# Side-chain edits in a minibinder against MsrB

The target is bacterial peptide methionine sulfoxide reductase MsrB.

Target sequence: MTDSASGYDLTPLTPEKVSELAAGLTAEERSVLLDHGTERPFCGTLLDNKKSGTYHCRLCDLPLFSSAAKFDSGTGWPSFFQPFDPAHIRYLEDSSLGMVRTEIRCPRCDSHLGHVFPDGPAPTGQRYCLNSIAMVFREQG

Starting binder: DYEDKMYDAAYNLANMLSAFEKKPKSKKIRKQLEKAIKKFEPYVNEEPIYKELYEKSKKALAEN

Co-folded model of the target and the binder:
Amino acid sequence: MTDSASGYDLTPLTPEKVSELAAGLTAEERSVLLDHGTERPFCGTLLDNKKSGTYHCRLCDLPLFSSAAKFDSGTGWPSFFQPFDPAHIRYLEDSSLGMVRTEIRCPRCDSHLGHVFPDGPAPTGQRYCLNSIAMVFREQG
Amino acid sequence: DYEDKMYDAAYNLANMLSAFEKKPKSKKIRKQLEKAIKKFEPYVNEEPIYKELYEKSKKALAEN
């Protein structure tokens, strides 16, 4: 059992458990989370969300990002400069399209979230660019 | 499948434009933006916002 510094169980889910959770998703949600799809730009419900709270993985409910790290990147997808907890994001190399991108996934359920880029703002210089459909927002307060 | 490719091309172009605006003197990033523009070209007329993204990207190259 592997817990993160913030106190969350990071034990990877079995493929069977992932399939059980995925049964509750729409086809579009499965396409993004499980099949590496990309949601339509500027249409994500969380793009313009300015409320205080936490963004959780839609599949397994692991907290991924805090609203405190959200910023307007102008890209058409939600952007954050750091994760909720450094251990709550899994990183993979992506060489598609003749360029190197760093894919990000939920470490617990392996769902596709988006990519991270080194052109972000202070303090981290990182820009995590996510599909809104991959997350569920939980408002604080 | 067609829509997945279209959305990925838009996503990639938007992200390469962001990178280029931060480092416009990088020859590597400039080449990546040029490739992203070419990959996106088939989709420019699918949405007005895609045309805006395309024109903004072309302008950024021309001004730098």

All structures and binding effects here are computed predictions, so experiments might show something different.

## Round 1: Tyr11Val/Glu47Gln

The Tyr11Val/Glu47Gln variant is predicted to bind less strongly than the starting design, which remains the incumbent, or best so far. Tyr11, on the binder's first helix, lies against target Thr38, Trp77, His115 and Cys129, hydrogen bonding to the last two. Binder loop residue Glu47 forms a salt bridge with target Arg40. The variant cannot be placed reliably, so blaming the lost ring or charge is only an inference.

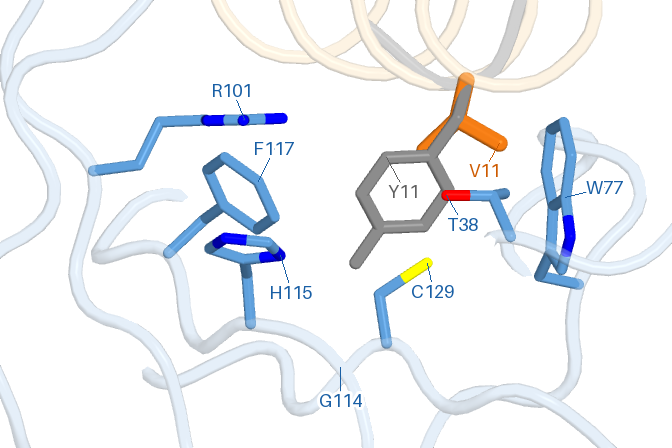
Tyr11Val overlaid on the earlier pose, with the old side chain gray, the new one orange, and target residues including Trp77, His115 and Cys129 blue. Here and below, any dashes link polar atoms that lie close in one sampled model; the discussion ignores those that don't recur across predictions.

## Round 2: Ser18Tyr

Predicted affinity after Ser18Tyr stands far above the incumbent's. On the first helix, serine only hydrogen bonds to target Arg127, whereas tyrosine rests against target Ser73, Thr75, Asp119 and Arg127. That broader coverage apparently outweighs losing the serine's bond, along with binder Asn12's contact with target Met99 and binder Ala19's backbone bond to target Asp119. The edit is kept.

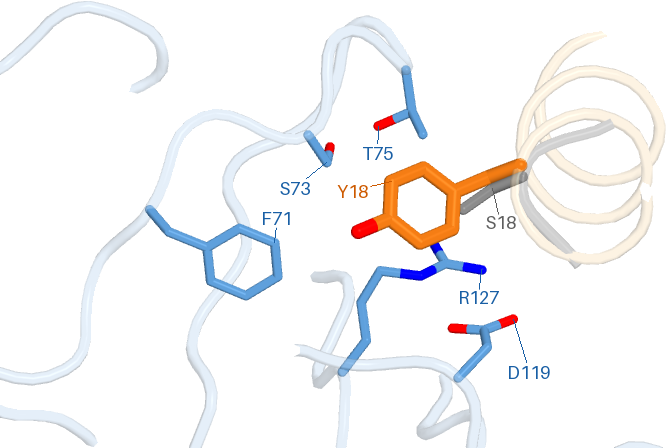
Ser18Tyr beside target Ser73, Thr75, Asp119 and Arg127.

## Round 3: Asp4Gln/Lys35His

Asp4Gln/Lys35His improves modelled target engagement over the incumbent. On the first helix, Asp4 has no steady partner, while the longer, neutral glutamine touches target Gly37 and hydrogen bonds to the backbone of target Thr38. On the second helix, His35 keeps lysine's contact with target Met99 but shifts its hydrogen bond along the target backbone from Gly98 to Leu97. Either edit could be responsible, and both carry forward.

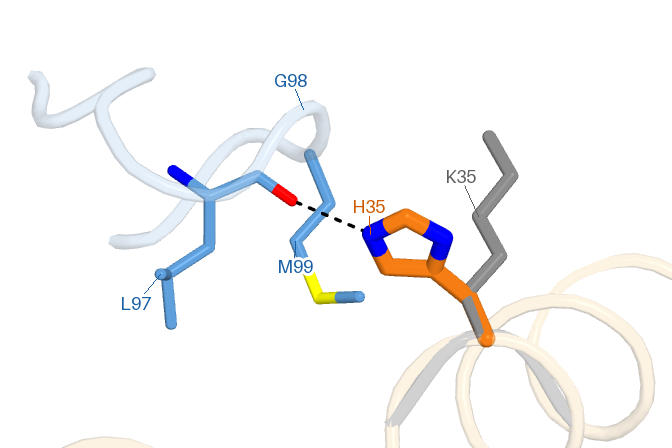
Lys35His beside target Leu97, Gly98 and Met99.

## Round 4: Asp8Leu/Tyr50Gly

The Asp8Leu/Tyr50Gly variant is expected to bind about as strongly as the incumbent. Leucine trades first-helix Asp8's hydrogen bond to target Thr38 and salt bridge with target Arg101 for simple contact with that threonine. Glycine removes the third-helix ring that meets target Pro41, and binder Gln32 leaves target Met99. These contacts may be dispensable, or leucine may compensate. Neither edit is kept.

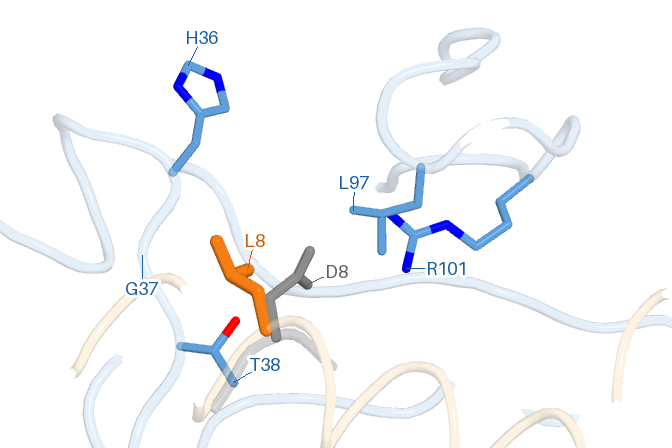
Asp8Leu near target Thr38 and Arg101.

## Round 5: Tyr18Gln/Glu47Met

Computed affinity after Tyr18Gln/Glu47Met falls far below the incumbent's. Binder Gln18 still reaches target Ser73, Thr75 and Arg127, bonding to the serine's backbone, but loses target Asp119. Binder Met47 touches target Arg40 without a salt bridge. New hydrogen bonds from binder Ala19 and Lys22 to target Asp119 and Gly120 seemingly cannot replace the ring and charge together, so the incumbent stays.

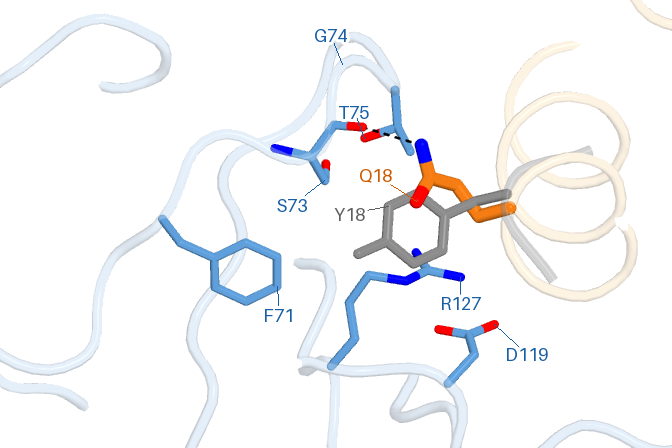
Tyr18Gln among target Ser73, Thr75, Asp119 and Arg127.

## Round 6: Asn15Tyr/Ala19His

Asn15Tyr/Ala19His sharply reduces predicted engagement, and both edits are dropped. In the incumbent's first helix, Asn15 sits against target Phe117 and hydrogen bonds to target Arg127 through both side chain and backbone, while Ala19 just grazes target Asp119 and Arg127. The larger rings may crowd this patch, but the variant has no dependable pose to show it.

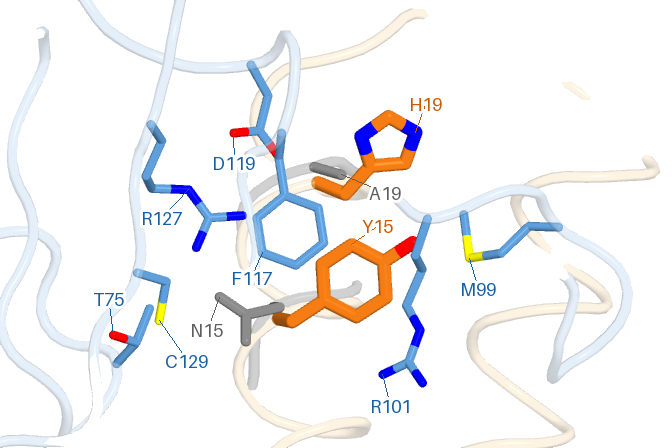
Asn15Tyr/Ala19His with target Phe117, Asp119 and Arg127.

## Round 7: Tyr11Trp/Ile49Phe

The Tyr11Trp/Ile49Phe variant is predicted to bind roughly as well as the incumbent, which stays. Tryptophan retains tyrosine's neighbours and a hydrogen bond to target His115. It adds target Gly114, Leu130 and Asn131 but gives up the bonds to the target backbone. On the binder's third helix, Phe49 reaches target Pro41 as well as Phe42. Another large aromatic seems acceptable at position 11, though the extra contacts bring no net gain.

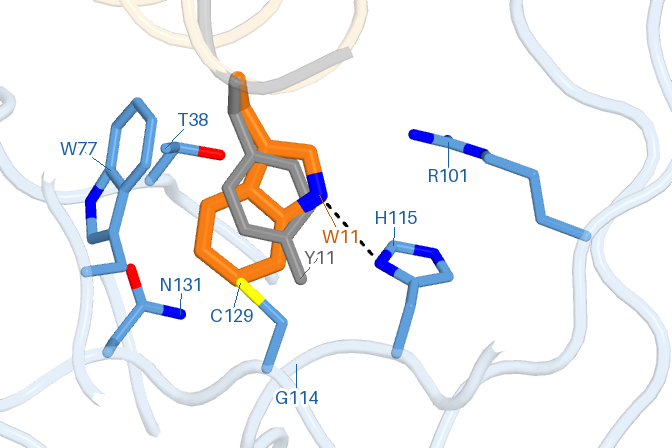
Tyr11Trp among target Trp77, His115, Cys129 and Asn131.

## Round 8: Gln4Glu/Tyr11Ile

Modelled affinity after Gln4Glu/Tyr11Ile lies far below the incumbent's. Binder Glu4 still touches target Gly37 but no longer bonds to target Thr38, plausibly because a carboxylate lacks the amide's hydrogen bond donor. Isoleucine keeps only target Trp77 and Cys129, with none of tyrosine's hydrogen bonds, and binder Lys22 loses target Asp119. Both edits may contribute, and neither is kept.

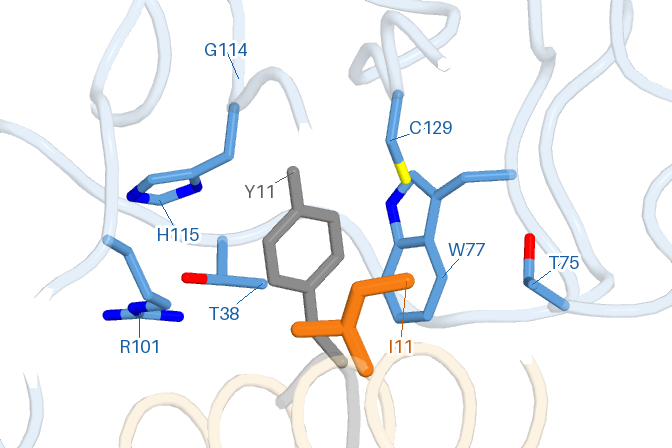
Tyr11Ile with target Thr38, Trp77, His115 and Cys129.

## Round 9: Ala14Gln

Ala14Gln lowers computed engagement relative to the incumbent. This first-helix alanine touches target Thr75. Glutamine keeps that contact, bonds to the same residue's backbone and reaches target Trp77, so the contacts alone do not explain the decline. Confining a long polar side chain may cost more than it returns. Alanine stays.

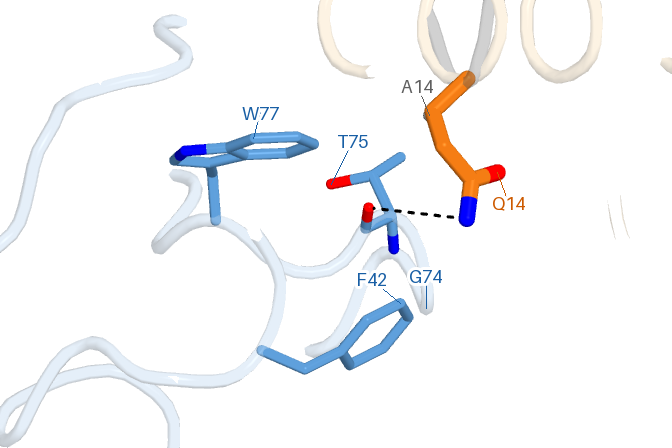
Ala14Gln beside target Thr75 and Trp77.

## Round 10: Glu47Tyr

The Glu47Tyr variant is expected to bind less strongly than the incumbent and is set aside. The salt bridge to target Arg40 disappears, and tyrosine finds no lasting partner. Binder Gln4 and Tyr7 also lose touch with target Gly37 and Pro41, respectively. As a lone edit, this suggests that the acidic loop residue helps seat this end of the interface.

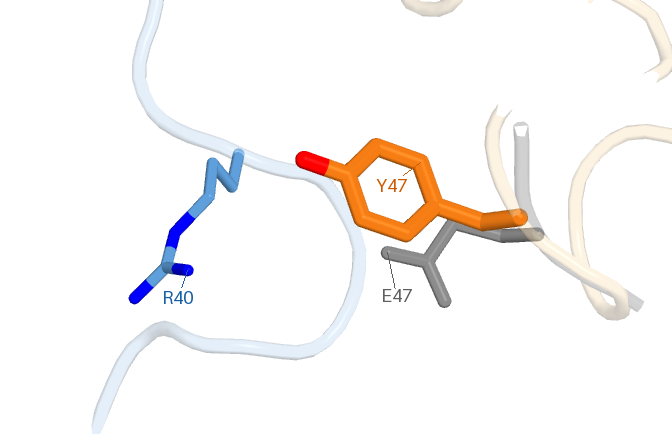
Glu47Tyr with target Arg40.

## Round 11: Asn15Glu/Tyr50Trp

Predicted affinity after Asn15Glu/Tyr50Trp stands far below the incumbent's. Binder Glu15 replaces a side-chain hydrogen bond to target Arg127 with a salt bridge and adds target Thr75 and Cys129, while binder Trp50 still meets target Pro41. Elsewhere, however, binder Tyr7, Lys22 and Ile49 lose target Pro41, Asp119 and Phe42, respectively. The added charge or bulk may disturb the wider fit. Neither edit carries forward.

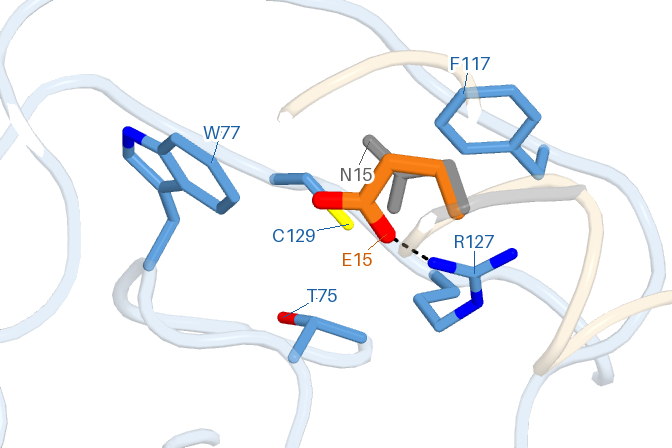
Asn15Glu among target Thr75, Phe117, Arg127 and Cys129.

## Round 12: Asn12Leu/Lys23Phe

Asn12Leu/Lys23Phe greatly improves modelled engagement, making this variant the incumbent. First-helix Asn12 touches only target Leu97, whereas leucine also reaches target Met99 and Arg101, a plausible match for that largely greasy patch. In the binder's loop, Phe23 settles against target Asp119, where lysine had no stable contact. Binder Lys22 gains bonds to the target backbone at Asp119 and Gly120, and binder His35 meets target Gly98. The credit cannot be divided between the edits.

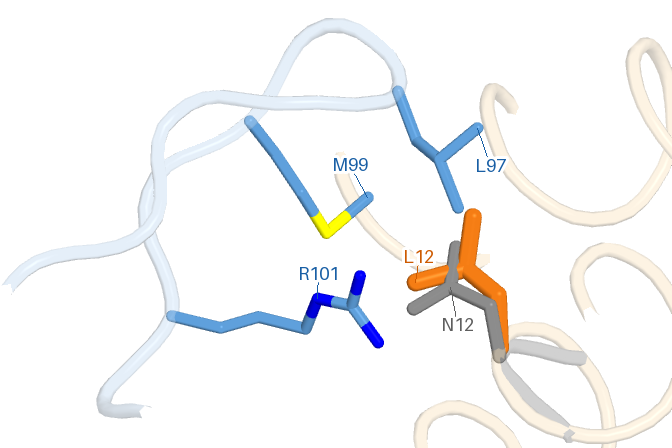
Asn12Leu beside target Leu97, Met99 and Arg101.

## Round 13: Tyr7Phe/Tyr11Ala

The Tyr7Phe/Tyr11Ala variant is predicted to bind less strongly, so the incumbent holds. On the first helix, Phe7 covers the same target stretch as tyrosine, Thr38 through Pro41. Binder Ala11 retains only target Trp77 and makes no hydrogen bonds to MsrB. That makes position 11 the likelier cause, although the pair does not isolate it.

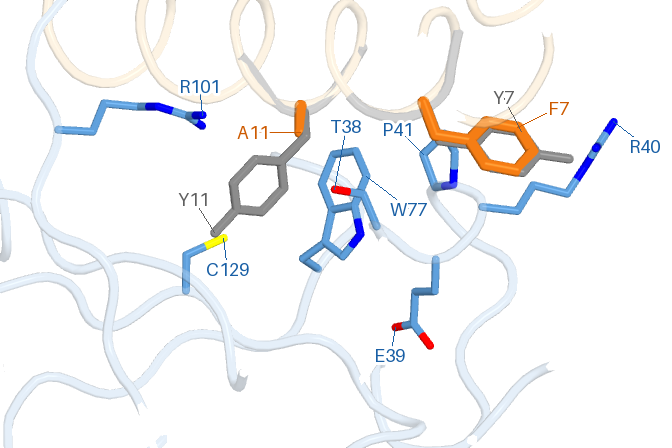
Tyr7Phe/Tyr11Ala with target Thr38 through Pro41, Trp77 and Cys129.

## Round 14: Asp8Arg/Asn15Trp

Computed affinity after Asp8Arg/Asn15Trp drops far below the incumbent's, and the pair is discarded. Beforehand, binder Asp8 hydrogen bonds to target Thr38, and binder Asn15 engages target Phe117 and Arg127. No trustworthy pose emerges afterwards. Arginine might repel target Arg101, and tryptophan might be too bulky, but both ideas are conjecture.

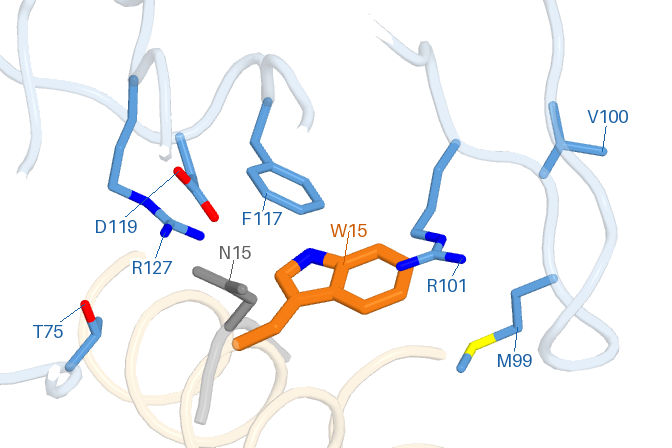
Asn15Trp near target Met99, Phe117 and Arg127.

## Round 15: Tyr11Thr/Gln32Ile

Tyr11Thr/Gln32Ile leaves predicted engagement much weaker than the incumbent's. Of tyrosine's partners, threonine keeps only target Trp77, its hydroxyl presumably too close to the helix to make the same bonds. Second-helix Ile32 touches target Met99, as glutamine does. Binder Leu12 also loses target Arg101, and binder His35 slips off target Gly98 and Met99, suggesting a broader loosening. Neither edit is kept.

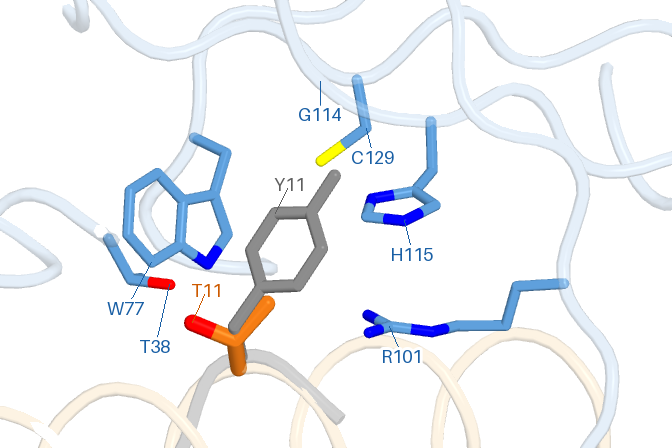
Tyr11Thr with target Thr38, Trp77, His115 and Cys129.

## Round 16: Ala14Thr

The Ala14Thr variant is expected to bind less strongly than the incumbent. Like glutamine, threonine adds target Trp77 to alanine's contact with target Thr75, so no lost contact accounts for the result. Together, the two substitutions suggest that this spot suits a small, nonpolar side chain. Alanine stays.

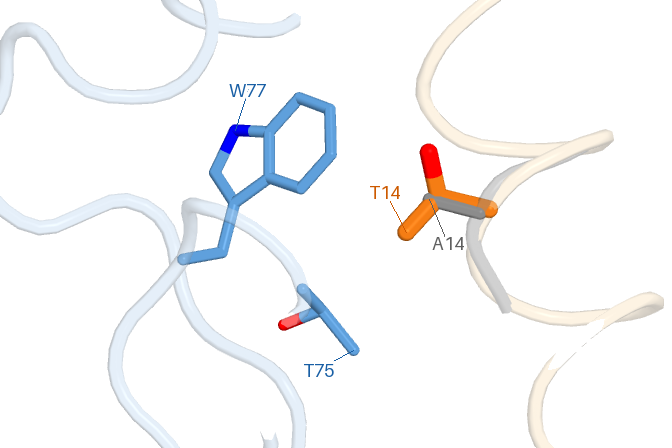
Ala14Thr beside target Thr75 and Trp77.

## The resulting design

The best design overall comes from round 12 and carries Asp4Gln/Asn12Leu/Ser18Tyr/Lys23Phe/Lys35His. It is predicted to bind far more strongly than the start.

Final binder: DYEQKMYDAAYLLANMLYAFEKFPKSKKIRKQLEHAIKKFEPYVNEEPIYKELYEKSKKALAEN

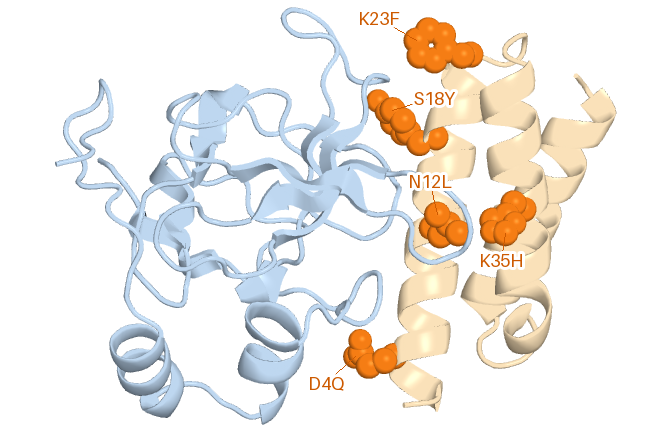
The whole final complex, with MsrB pale blue, the binder pale orange and side chains that differ from the start as orange spheres.

## What MsrB wants from a binder

The predictions favor an interface carried by the binder's first helix. Position 11 suits a large aromatic that can hydrogen bond to target His115, either tyrosine or apparently tryptophan. Tyrosine at 18, spanning target Ser73, Thr75, Asp119 and Arg127, gives the only gain traceable to a single edit. Between them, alanine is preferred at 14 and asparagine at 15, though the latter is only ever changed alongside another position.

Around that core, the predictions favor glutamate at binder position 47, opposite target Arg40. They also favor two binder pairs: Gln4 with His35, both bonding to the target backbone, and hydrophobic Leu12 with Phe23.

Changes to avoid, on these predictions, are smaller nonaromatic residues at 11, larger polar ones at 14, aromatic or acidic ones at 15, and removal of the ring at 18 or the charge at 47. Extra contacts alone are a poor guide, since several variants gain them without any rise in predicted affinity.